Editing a nanobody against a cyclic nucleotide-binding domain-containing protein

The target was a cyclic nucleotide-binding domain-containing protein from Acanthopleuribacteraceae.

Target sequence, possibly a single domain: MNTMAQIEIILFLREVKLFQYCSASEILGIAGIAHERVFPADQTIYLPGDPTEFLFCVVEGHIQLEQPDEHGNSESKVLGPHEAFGHREILSGRLRRGTAIAQTETRVLTIDSEDFFDLMANNIEIVKALFRKMLSPT

Starting nanobody, numbered sequentially: QVQLQESGGGLVQPGGSLRLSCAASGSISDVDMLGWYRQAPGKQREPVAISLNGDRTYYAEPVKGRFTISRDNAQNKVYLQMNSLKPEDTAVYYCWLRFEFVLERSWGQGTQVTVSS

Predicted structure:
């Protein structure tokens, strides 16, 4: 299992949809706090009520995510490469509201919630980019 | 929309040097990231070097210290200086760029580099 080089982390994060509106400088900041992790197939990553310590970006593999939608209805979906999860509870200050399970062996980048908030506190443009992404109509 | 054309590839002996050039058909002043990928026969395309806005550069481990990426925004060109070439550097080299807030990268057609004694 090969550790991702810095160039690979930067190029991967540039493609993550959540960070679509971040500049290259902001992507570098995020890359500096991202850590690689691999989950075996069928491993539970989190359950409802768990603390929100990380957000995740899928590098390779698939995540089954079950969580309430914006209307409170249960939503089940499969996330693949360049998709992020676990960020909404971090940004809203909530415990996990759903279940995330590695559907296959899955490589992710993890971003610690405190490191993420520290990064945003030092660069408002990251916050603006996130608002632009998350509040845009589909 | 911007078209990219690589040049400067060819056959070179191990230990030799080549300078690849990539000409863009339009302005690259709004480019967020640009760089070079390579693809050896039977292998997946892999990153070689990137240049970010503000002249920060990053290199893949096999090429660190041997390759240098640069750009000339006035002439809309990107370069890759390749020194101390090895047979394992044999590949088609592609330049690419990405404009701010545009998800899709623009890619060149590629130029062949062959390192052989």
């Amino acid at each position: 299992m090969n550790t991702m080089a810095q160039i690979e982390i930067i190029l991967f994060l540039r493609e993550v949809k959540l960070f679509q509106y971040c500049s290259a400088s902001e992507i570098l900041g995020i890359a500096g706090i991202a850590h690689e992790r691999v989950f075996p197939a069928d491993q539970t990553i989190y359950l409802p009520g768990d603390p929100t310590e990380f957000l995740f970006c899928v590098v390779e593999g698939h995540i089954q995510l079950e969580q309430p939608d914006e209307h409170g209805n249960s939503e089940s979906k499969v996330l693949g490469p360049h998709e992020a999860f676990g960020h909404r509870e971090i940004l809203s200050g909530r415990l996990r509201r759903g279940t995330a399970i590695a559907q296959t062996e899955t490589r992710v980048l993890t971003i610690d919630s405190e490191d993420f908030f520290d990064l945003m506190a030092n660069n408002i443009e990251i916050v603006k980019a996130l608002f632009r992404k998350m509040l845009s109509p589909t | 929309q911007v078209q990219l054309q690589e040049s400067g590839g060819g056959l070179v002996q191990p230990g030799g040097s080549l300078r690849l050039s990539c000409a863009a058909s339009g302005s690259i002043s709004d480019v967020d990231m640009l760089g070079w990928y390579r693809q050896a026969p039977g292998k997946q395309r892999e990153p070689v070097a990137i240049s970010l806005n503000g002249d920060r550069t990053y290199y893949a481990e096999p090429v660190k210290g041997r390759f240098t990426i640069s750009r000339d925004n006035a002439q809309n060109k990107v370069y890759l200086q390749m020194n101390s070439l090895k047979p394992e550097d044999t590949a088609v080299y592609y330049c690419w760029l990405r404009f701010e807030f545009v998800l899709e990268r623009s890619w060149g057609q590629g130029t062949q580099v062959t390192v052989s004694s």

All structures and outcomes below were predicted by a model, and none was verified by experiment.

1. The first mutant combined Asn53Met and Gly54Asn in the nanobody's CDR2 with Arg98Gln in CDR3. Asn53 had grazed target Ala24, Gly54 had made no lasting contact, and Arg98 had lain against target Arg14. Predicted affinity increased, and this mutant became the template for further edits. Gln98 still touched Arg14, Met53 reached target Ser25, and in CDR1, Asp32 gained target Ser23 while Met33 gained Ile10 and Ile27. Relieving the repulsion between two arginines was a likely reason, although that edit was not tested alone.

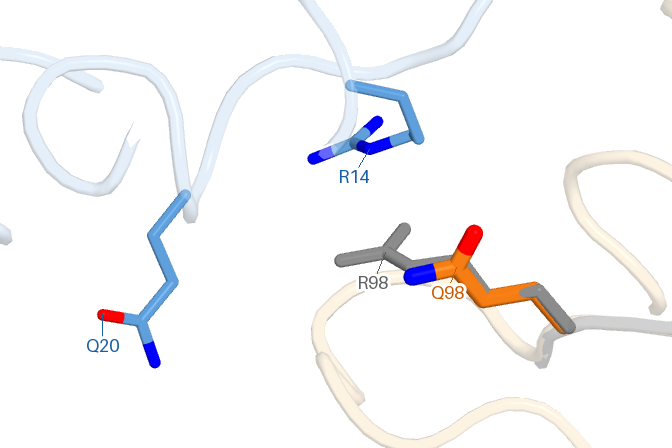
Arg98Gln beside target Arg14 and Gln20, with the old side chain in gray, the new one in orange and target residues in blue. Throughout, dashed lines are the polar contacts of just the one model drawn; the description keeps to bonds found in a majority of the models.

2. Leu52Asn in CDR2 and Trp96Arg in CDR3 came next. Leu52 had rested on target Ala24 and Leu28, and Trp96 on target Leu11. The mutant underperformed badly in silico and was dropped. The model could not place it reliably, plausibly because both edits put polar groups against nonpolar helix surfaces.

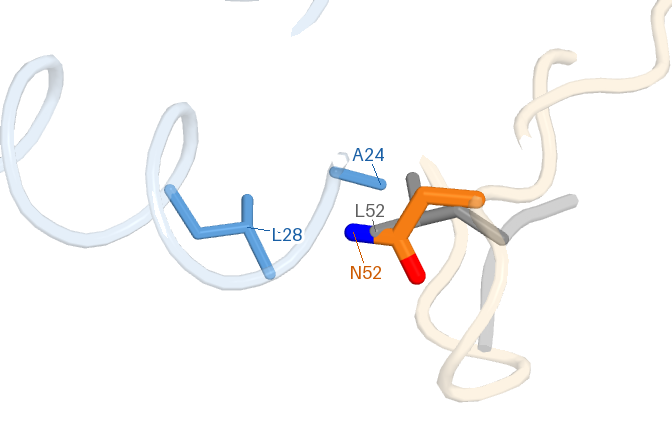
Leu52Asn overlaid on the template's pose, near target Ala24 and Leu28.

3. This mutant carried Leu34Val in CDR1 with Met53Asn and Tyr58Ala in CDR2. Leu34 had no steady partner, Met53 had touched target Ser25, and Tyr58 had covered target Gln6, Ile7, Ile10 and Leu28. The combination was predicted to be harmless, but it did not replace the template. Ala58 kept only Ile7, while binder Asn54, Arg56 and Phe101 picked up target Ser25, Leu28 and Arg132, respectively. Those gains may have offset the missing ring.

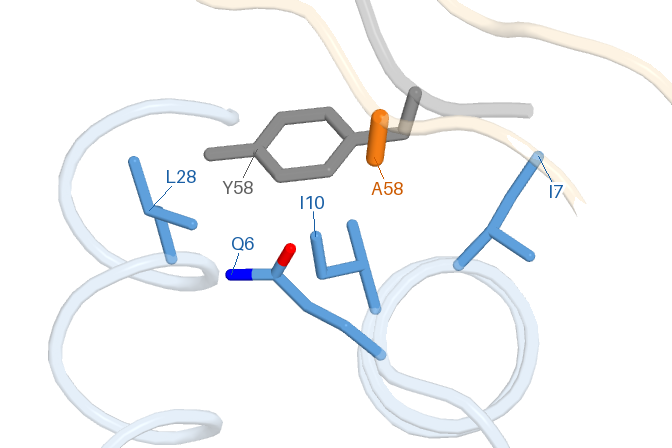
Tyr58Ala with target Gln6, Ile7, Ile10 and Leu28.

4. Met53Ile changed the neighbour of target Ser25, and Arg105Pro changed a CDR3 residue that had formed a salt bridge with target Glu15. The modelled interface deteriorated, so the template stayed. Neither new residue held a contact, although binder Gln98 gained a hydrogen bond to target Arg14. Losing the charge pair was the likelier cost, since position 53 had already tolerated a change.

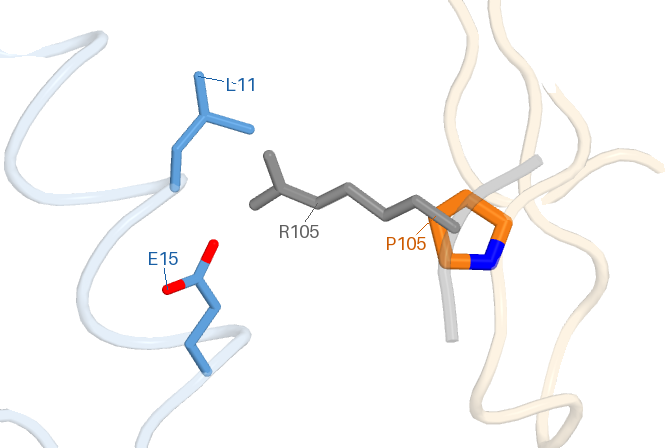
Arg105Pro beside target Leu11 and Glu15.

5. Tyr59Trp in CDR2 was paired with Phe101Lys in CDR3. Tyr59 had only brushed target Ile7, whereas Phe101 had leaned on target Tyr21. Predicted affinity decreased, and neither edit was kept. Trp59 remained peripheral, Lys101 found no stable partner, and binder Asp32 lost its salt bridge to target Arg14. A positive charge may have been unwelcome near the target's arginines, but the bulkier Trp59 could also have contributed.

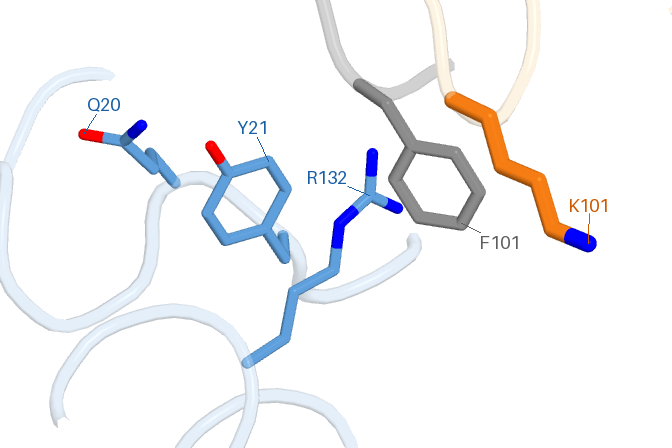
Phe101Lys with target Gln20, Tyr21 and Arg132.

6. Tyr58Phe removed the hydroxyl from the ring lying on target Gln6, Ile7, Ile10 and Leu28, and Glu100Leu replaced a CDR3 residue that had skimmed target Ser23. This mutant outperformed the template in silico and took its place. Phe58 kept the same partners, and Leu100 settled against Ser23. The backbones of binder Phe99 and Phe101 gained hydrogen bonds to target Arg14 and Gln20, respectively, though Met33 and Met53 lost some packing. Either a more hydrophobic ring on a largely nonpolar patch or a better seated CDR3 could have explained the gain.

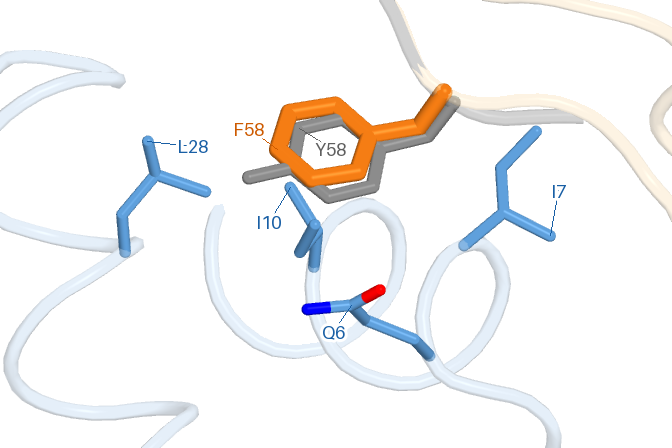
Tyr58Phe against target Gln6, Ile7, Ile10 and Leu28.

7. CDR3 then received Leu100Glu, Phe101Tyr and Arg105Pro. On the target, Leu100 had touched Ser23, the Phe101 ring had met Tyr21 and Arg132, and Arg105 had bonded to Glu15 and the Leu11 backbone. Together the edits were predicted to be very harmful and were discarded. No dependable pose emerged. Proline was again a suspect, because it cannot replace arginine's bonds and it restricts the backbone, but the other edits may have added to the damage.

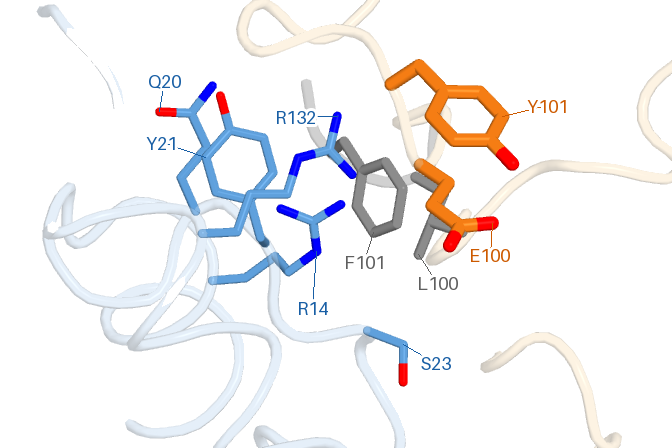
Phe101Tyr and Leu100Glu overlaid on the template's pose, with target Arg14, Gln20, Tyr21, Ser23 and Arg132.

8. Arg56Asn in CDR2 accompanied Glu104Pro in CDR3. Arg56 had lain on target Leu28, while Glu104 had no regular contact. Predicted affinity hardly moved, and the template was retained. Asn56 only grazed Leu28, and the backbone hydrogen bonds from binder Phe99 and Phe101 disappeared. The contacts did not explain why these losses cost so little.

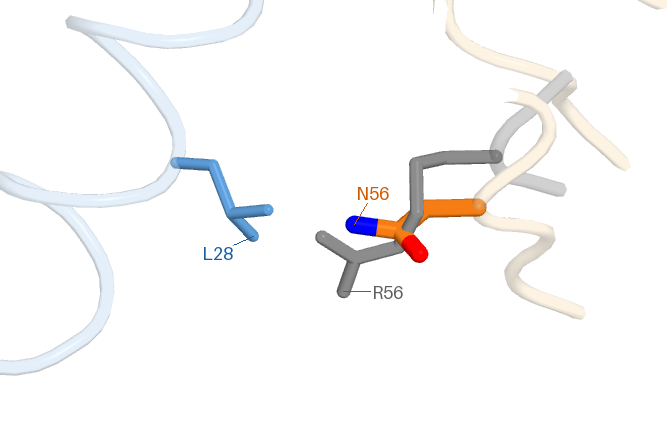
Arg56Asn next to target Leu28.

9. Val31Ile altered a CDR1 residue with no steady target contact, and Phe101Gly removed the ring that had touched target Tyr21 and Arg132. The mutant roughly matched the template in silico and was not adopted. Gly101 preserved the backbone hydrogen bond to target Gln20. Binder Met33 regained target Ile10, while Phe99 and Val102 lost their backbone bonds to target Arg14. The ring appeared dispensable, perhaps because the main chain did the useful work here.

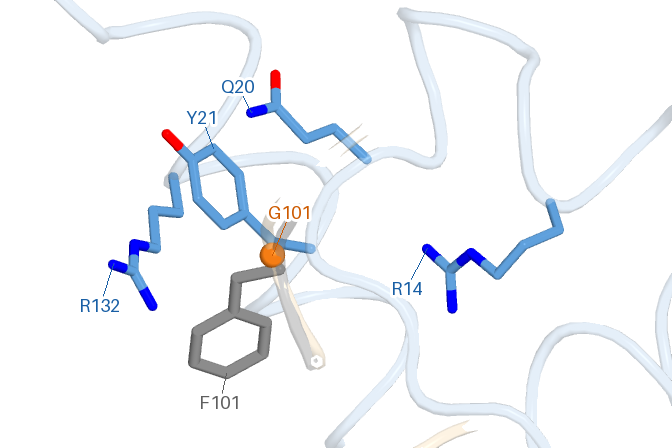
Phe101Gly with target Arg14, Gln20, Tyr21 and Arg132.

10. Arg56Asn and Phe101Gly were then combined, replacing the side chains that had met target Leu28 and target Tyr21 and Arg132. The modelled interface was about as good as before, leaving the template in place. Asn56 barely reached Leu28, Gly101 held its bond to target Gln20, and the shifts elsewhere repeated those of the previous mutant. This supported the inference that neither large side chain was essential.

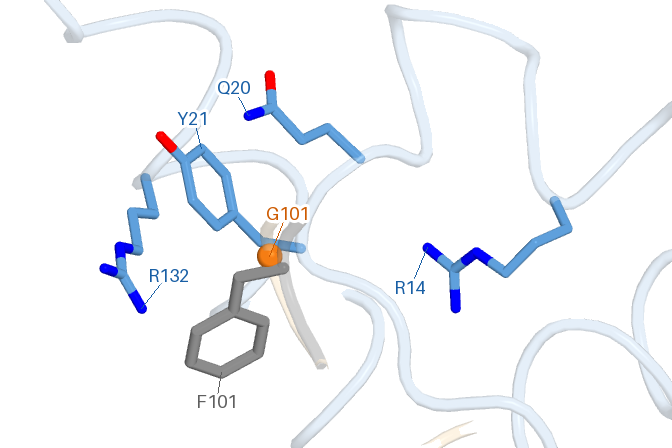
Phe101Gly near target Arg14, Gln20, Tyr21 and Arg132.

11. Phe58Asn came with Val102Tyr and Leu103Ser in CDR3. On the target, Phe58 had covered the patch around Ile7 and Ile10, the Val102 backbone had bonded to Arg14, and Leu103 had touched Glu15, Lys17 and Gln20. Predicted affinity decreased sharply, and the mutant was set aside. Its position on the target was too uncertain to read contacts from. Exchanging two hydrophobic side chains for small polar ones probably removed useful packing, though Tyr102 could also have interfered.

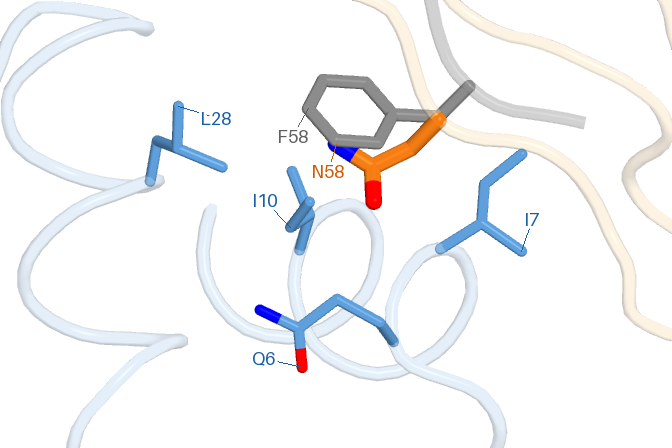
Phe58Asn with target Gln6, Ile7, Ile10 and Leu28.

12. The next edits were Asp32Tyr, Leu52Gly and Phe58Tyr. Asp32 had formed a salt bridge with target Arg14 and a hydrogen bond to the Ala24 backbone. Leu52 had sat on target Ala24 and Leu28, beside the patch under Phe58. In silico the mutant fell far below the template, which was kept. The model found no convincing arrangement for the complex. Because tyrosine had been workable at position 58 earlier, the lost aspartate and leucine were the more likely causes.

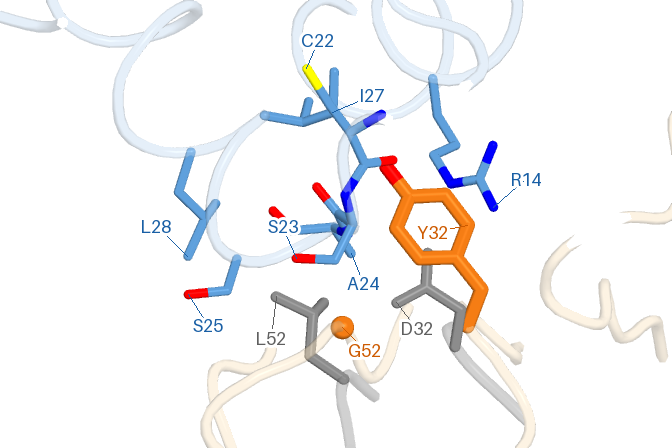
Asp32Tyr and Leu52Gly overlaid on the template's pose, with target residues including Arg14, Ser23, Ala24 and Leu28.

13. Leu52Val shortened the side chain on target Ala24 and Leu28, while Gln98Met and Phe99Tyr changed CDR3 residues that had met target Arg14 through packing and a backbone hydrogen bond, respectively. The set was predicted to be strongly harmful and went no further. There was no trustworthy pose to inspect. Valine may have been too short to fill leucine's place, in keeping with the asparagine and glycine mutants, but all of these carried other edits.

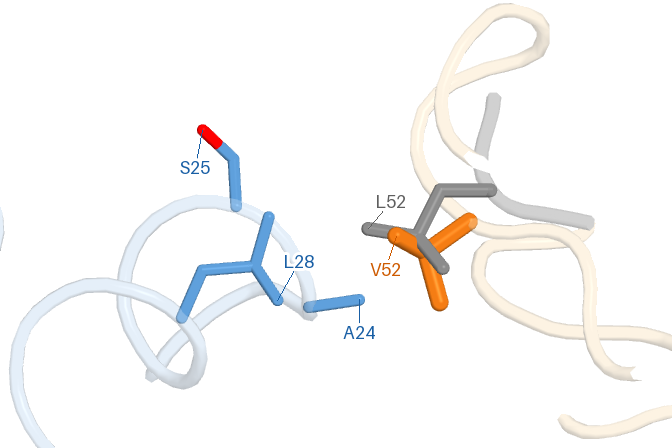
Leu52Val overlaid on the template's pose, near target Ala24, Ser25 and Leu28.

14. Met53Ser and Asp55Gly in CDR2 were joined by Phe101Gly. Neither CDR2 residue had a steady contact in the template, and the Phe101 ring had touched target Tyr21 and Arg132. The modelled interface improved, making this the new template. Ser53 brushed target Ala24, Gly101 kept its bond to target Gln20, and binder Met33 recovered target Ile10 and Ile27, although CDR3 lost its backbone bonds to target Arg14. Since earlier Gly101 mutants had been neutral, the smaller CDR2 residues may have helped, perhaps by letting the loops settle more closely.

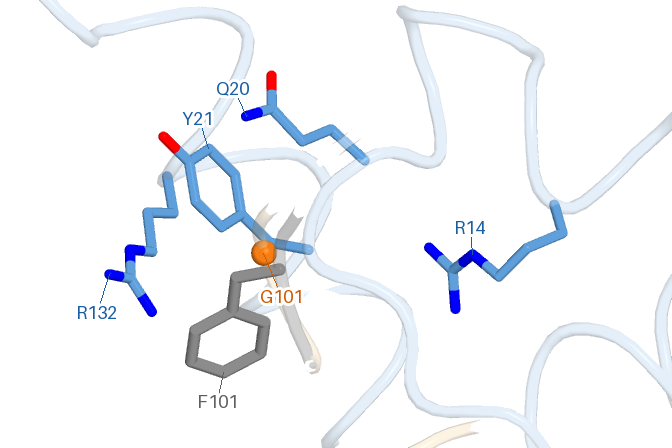
Phe101Gly beside target Arg14, Gln20, Tyr21 and Arg132.

15. Met33Arg was tried with Phe58Tyr and Tyr59Gln. Met33 had nestled among target Ile10, Arg14, Ala24 and Ile27, Phe58 had covered the adjoining patch, and Tyr59 had skimmed target Ile7. A large decrease in predicted affinity followed, and the template stood. The binder could not be placed with confidence. Arg33 was the chief suspect, as it would push a positive charge into a mostly nonpolar site next to Arg14.

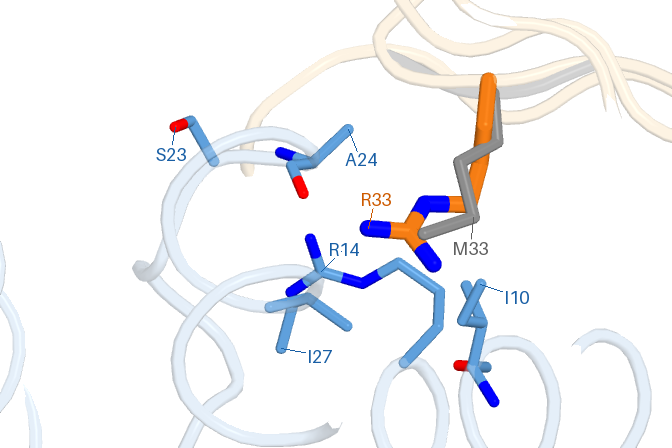
Met33Arg overlaid on the template's pose, among target Ile10, Arg14, Ser23, Ala24 and Ile27.

16. Ser53Glu, Phe58Trp and Tyr59Trp all lay in CDR2. Ser53 and Tyr59 had lightly touched target Ala24 and Ile7, respectively, while Phe58 had spanned target Gln6, Ile7, Ile10 and Leu28. The modelled interface deteriorated greatly, and the edits were rejected. Glu53 made a hydrogen bond to target Ser25, but Trp58 retained only Ile7, Trp59 held no contact, and binder Met33 lost target Ile27. Alanine at 58 had been tolerated with similarly sparse contact, so awkward bulk seemed a better explanation than lost packing alone.

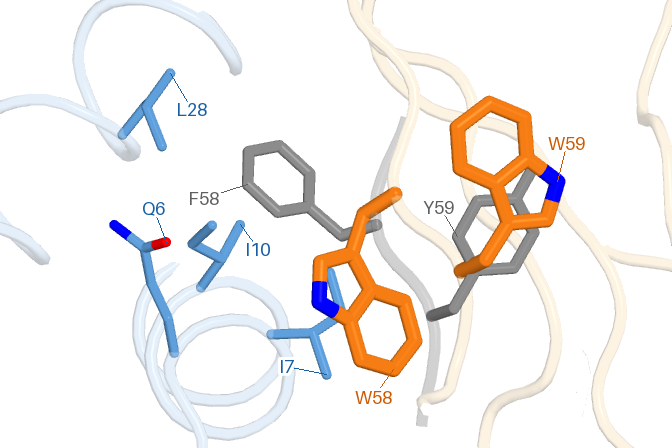
Phe58Trp and Tyr59Trp with target Gln6, Ile7, Ile10 and Leu28.

17. Asp32Tyr, Gln98Glu and Arg105His rearranged the binder's charges. Asp32 had bonded to target Arg14 and the Ala24 backbone, Gln98 had rested on Arg14, and Arg105 had bonded to target Glu15 and the Leu11 backbone. The mutant underperformed in silico by a wide margin and was not kept. Glu98 formed a new salt bridge with Arg14, but Tyr32 merely lay against target Ser23 and Ala24, and His105 scarcely reached Glu15. The new charge pair apparently could not make up for the polar bonds given up.

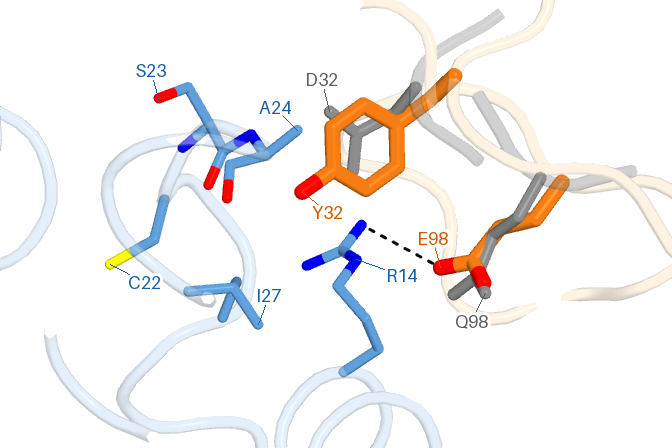
Asp32Tyr and Gln98Glu with target Arg14, Cys22, Ser23, Ala24 and Ile27.

The best design was mutant 14, which far outperformed the starting nanobody in silico. Relative to the start, it carried Asn53Ser, Gly54Asn, Asp55Gly, Tyr58Phe, Arg98Gln, Glu100Leu and Phe101Gly, and its interface was modelled with confidence.

Final sequence: QVQLQESGGGLVQPGGSLRLSCAASGSISDVDMLGWYRQAPGKQREPVAISLSNGRTFYAEPVKGRFTISRDNAQNKVYLQMNSLKPEDTAVYYCWLQFLGVLERSWGQGTQVTVSS

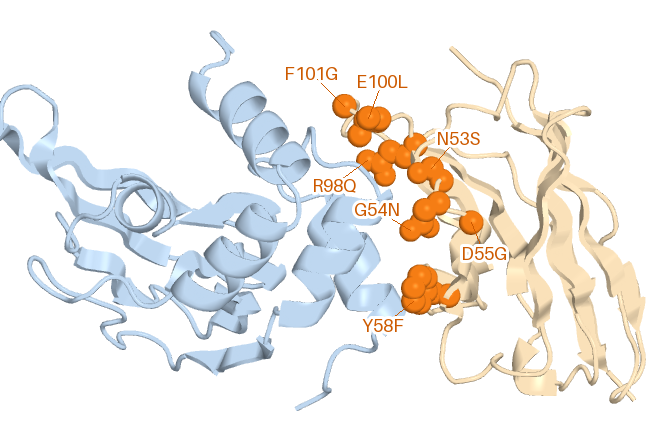
The final complex, with the target in pale blue, the binder in pale orange and side chains that differ from the start as orange spheres.

The predictions favored a binder that laid hydrophobic side chains across the target's helices. Binder Met33 sat among target Ile10, Ala24 and Ile27, Leu52 covered Ala24 and Leu28, and Phe58 spanned Ile7, Ile10 and Leu28. Binder Tyr37, Pro47, Ile50 and Trp96 surrounded target Leu11, though only Trp96 among them was ever edited. Around this core, the model preferred complementary charges, with Asp32 facing target Arg14, Arg105 facing target Glu15, and a neutral glutamine at 98. It also favored designs with leucine at 100 and small residues at 53 and 55, while positions 56 and 101 did not need their large side chains.

The predictions argued against positive charge near target Arg14, polar or shortened replacements at binder positions 33, 52 and 96, tryptophan at 58 or 59, and giving up either salt bridge. Because every mutant combined edits, each of these preferences remained an inference.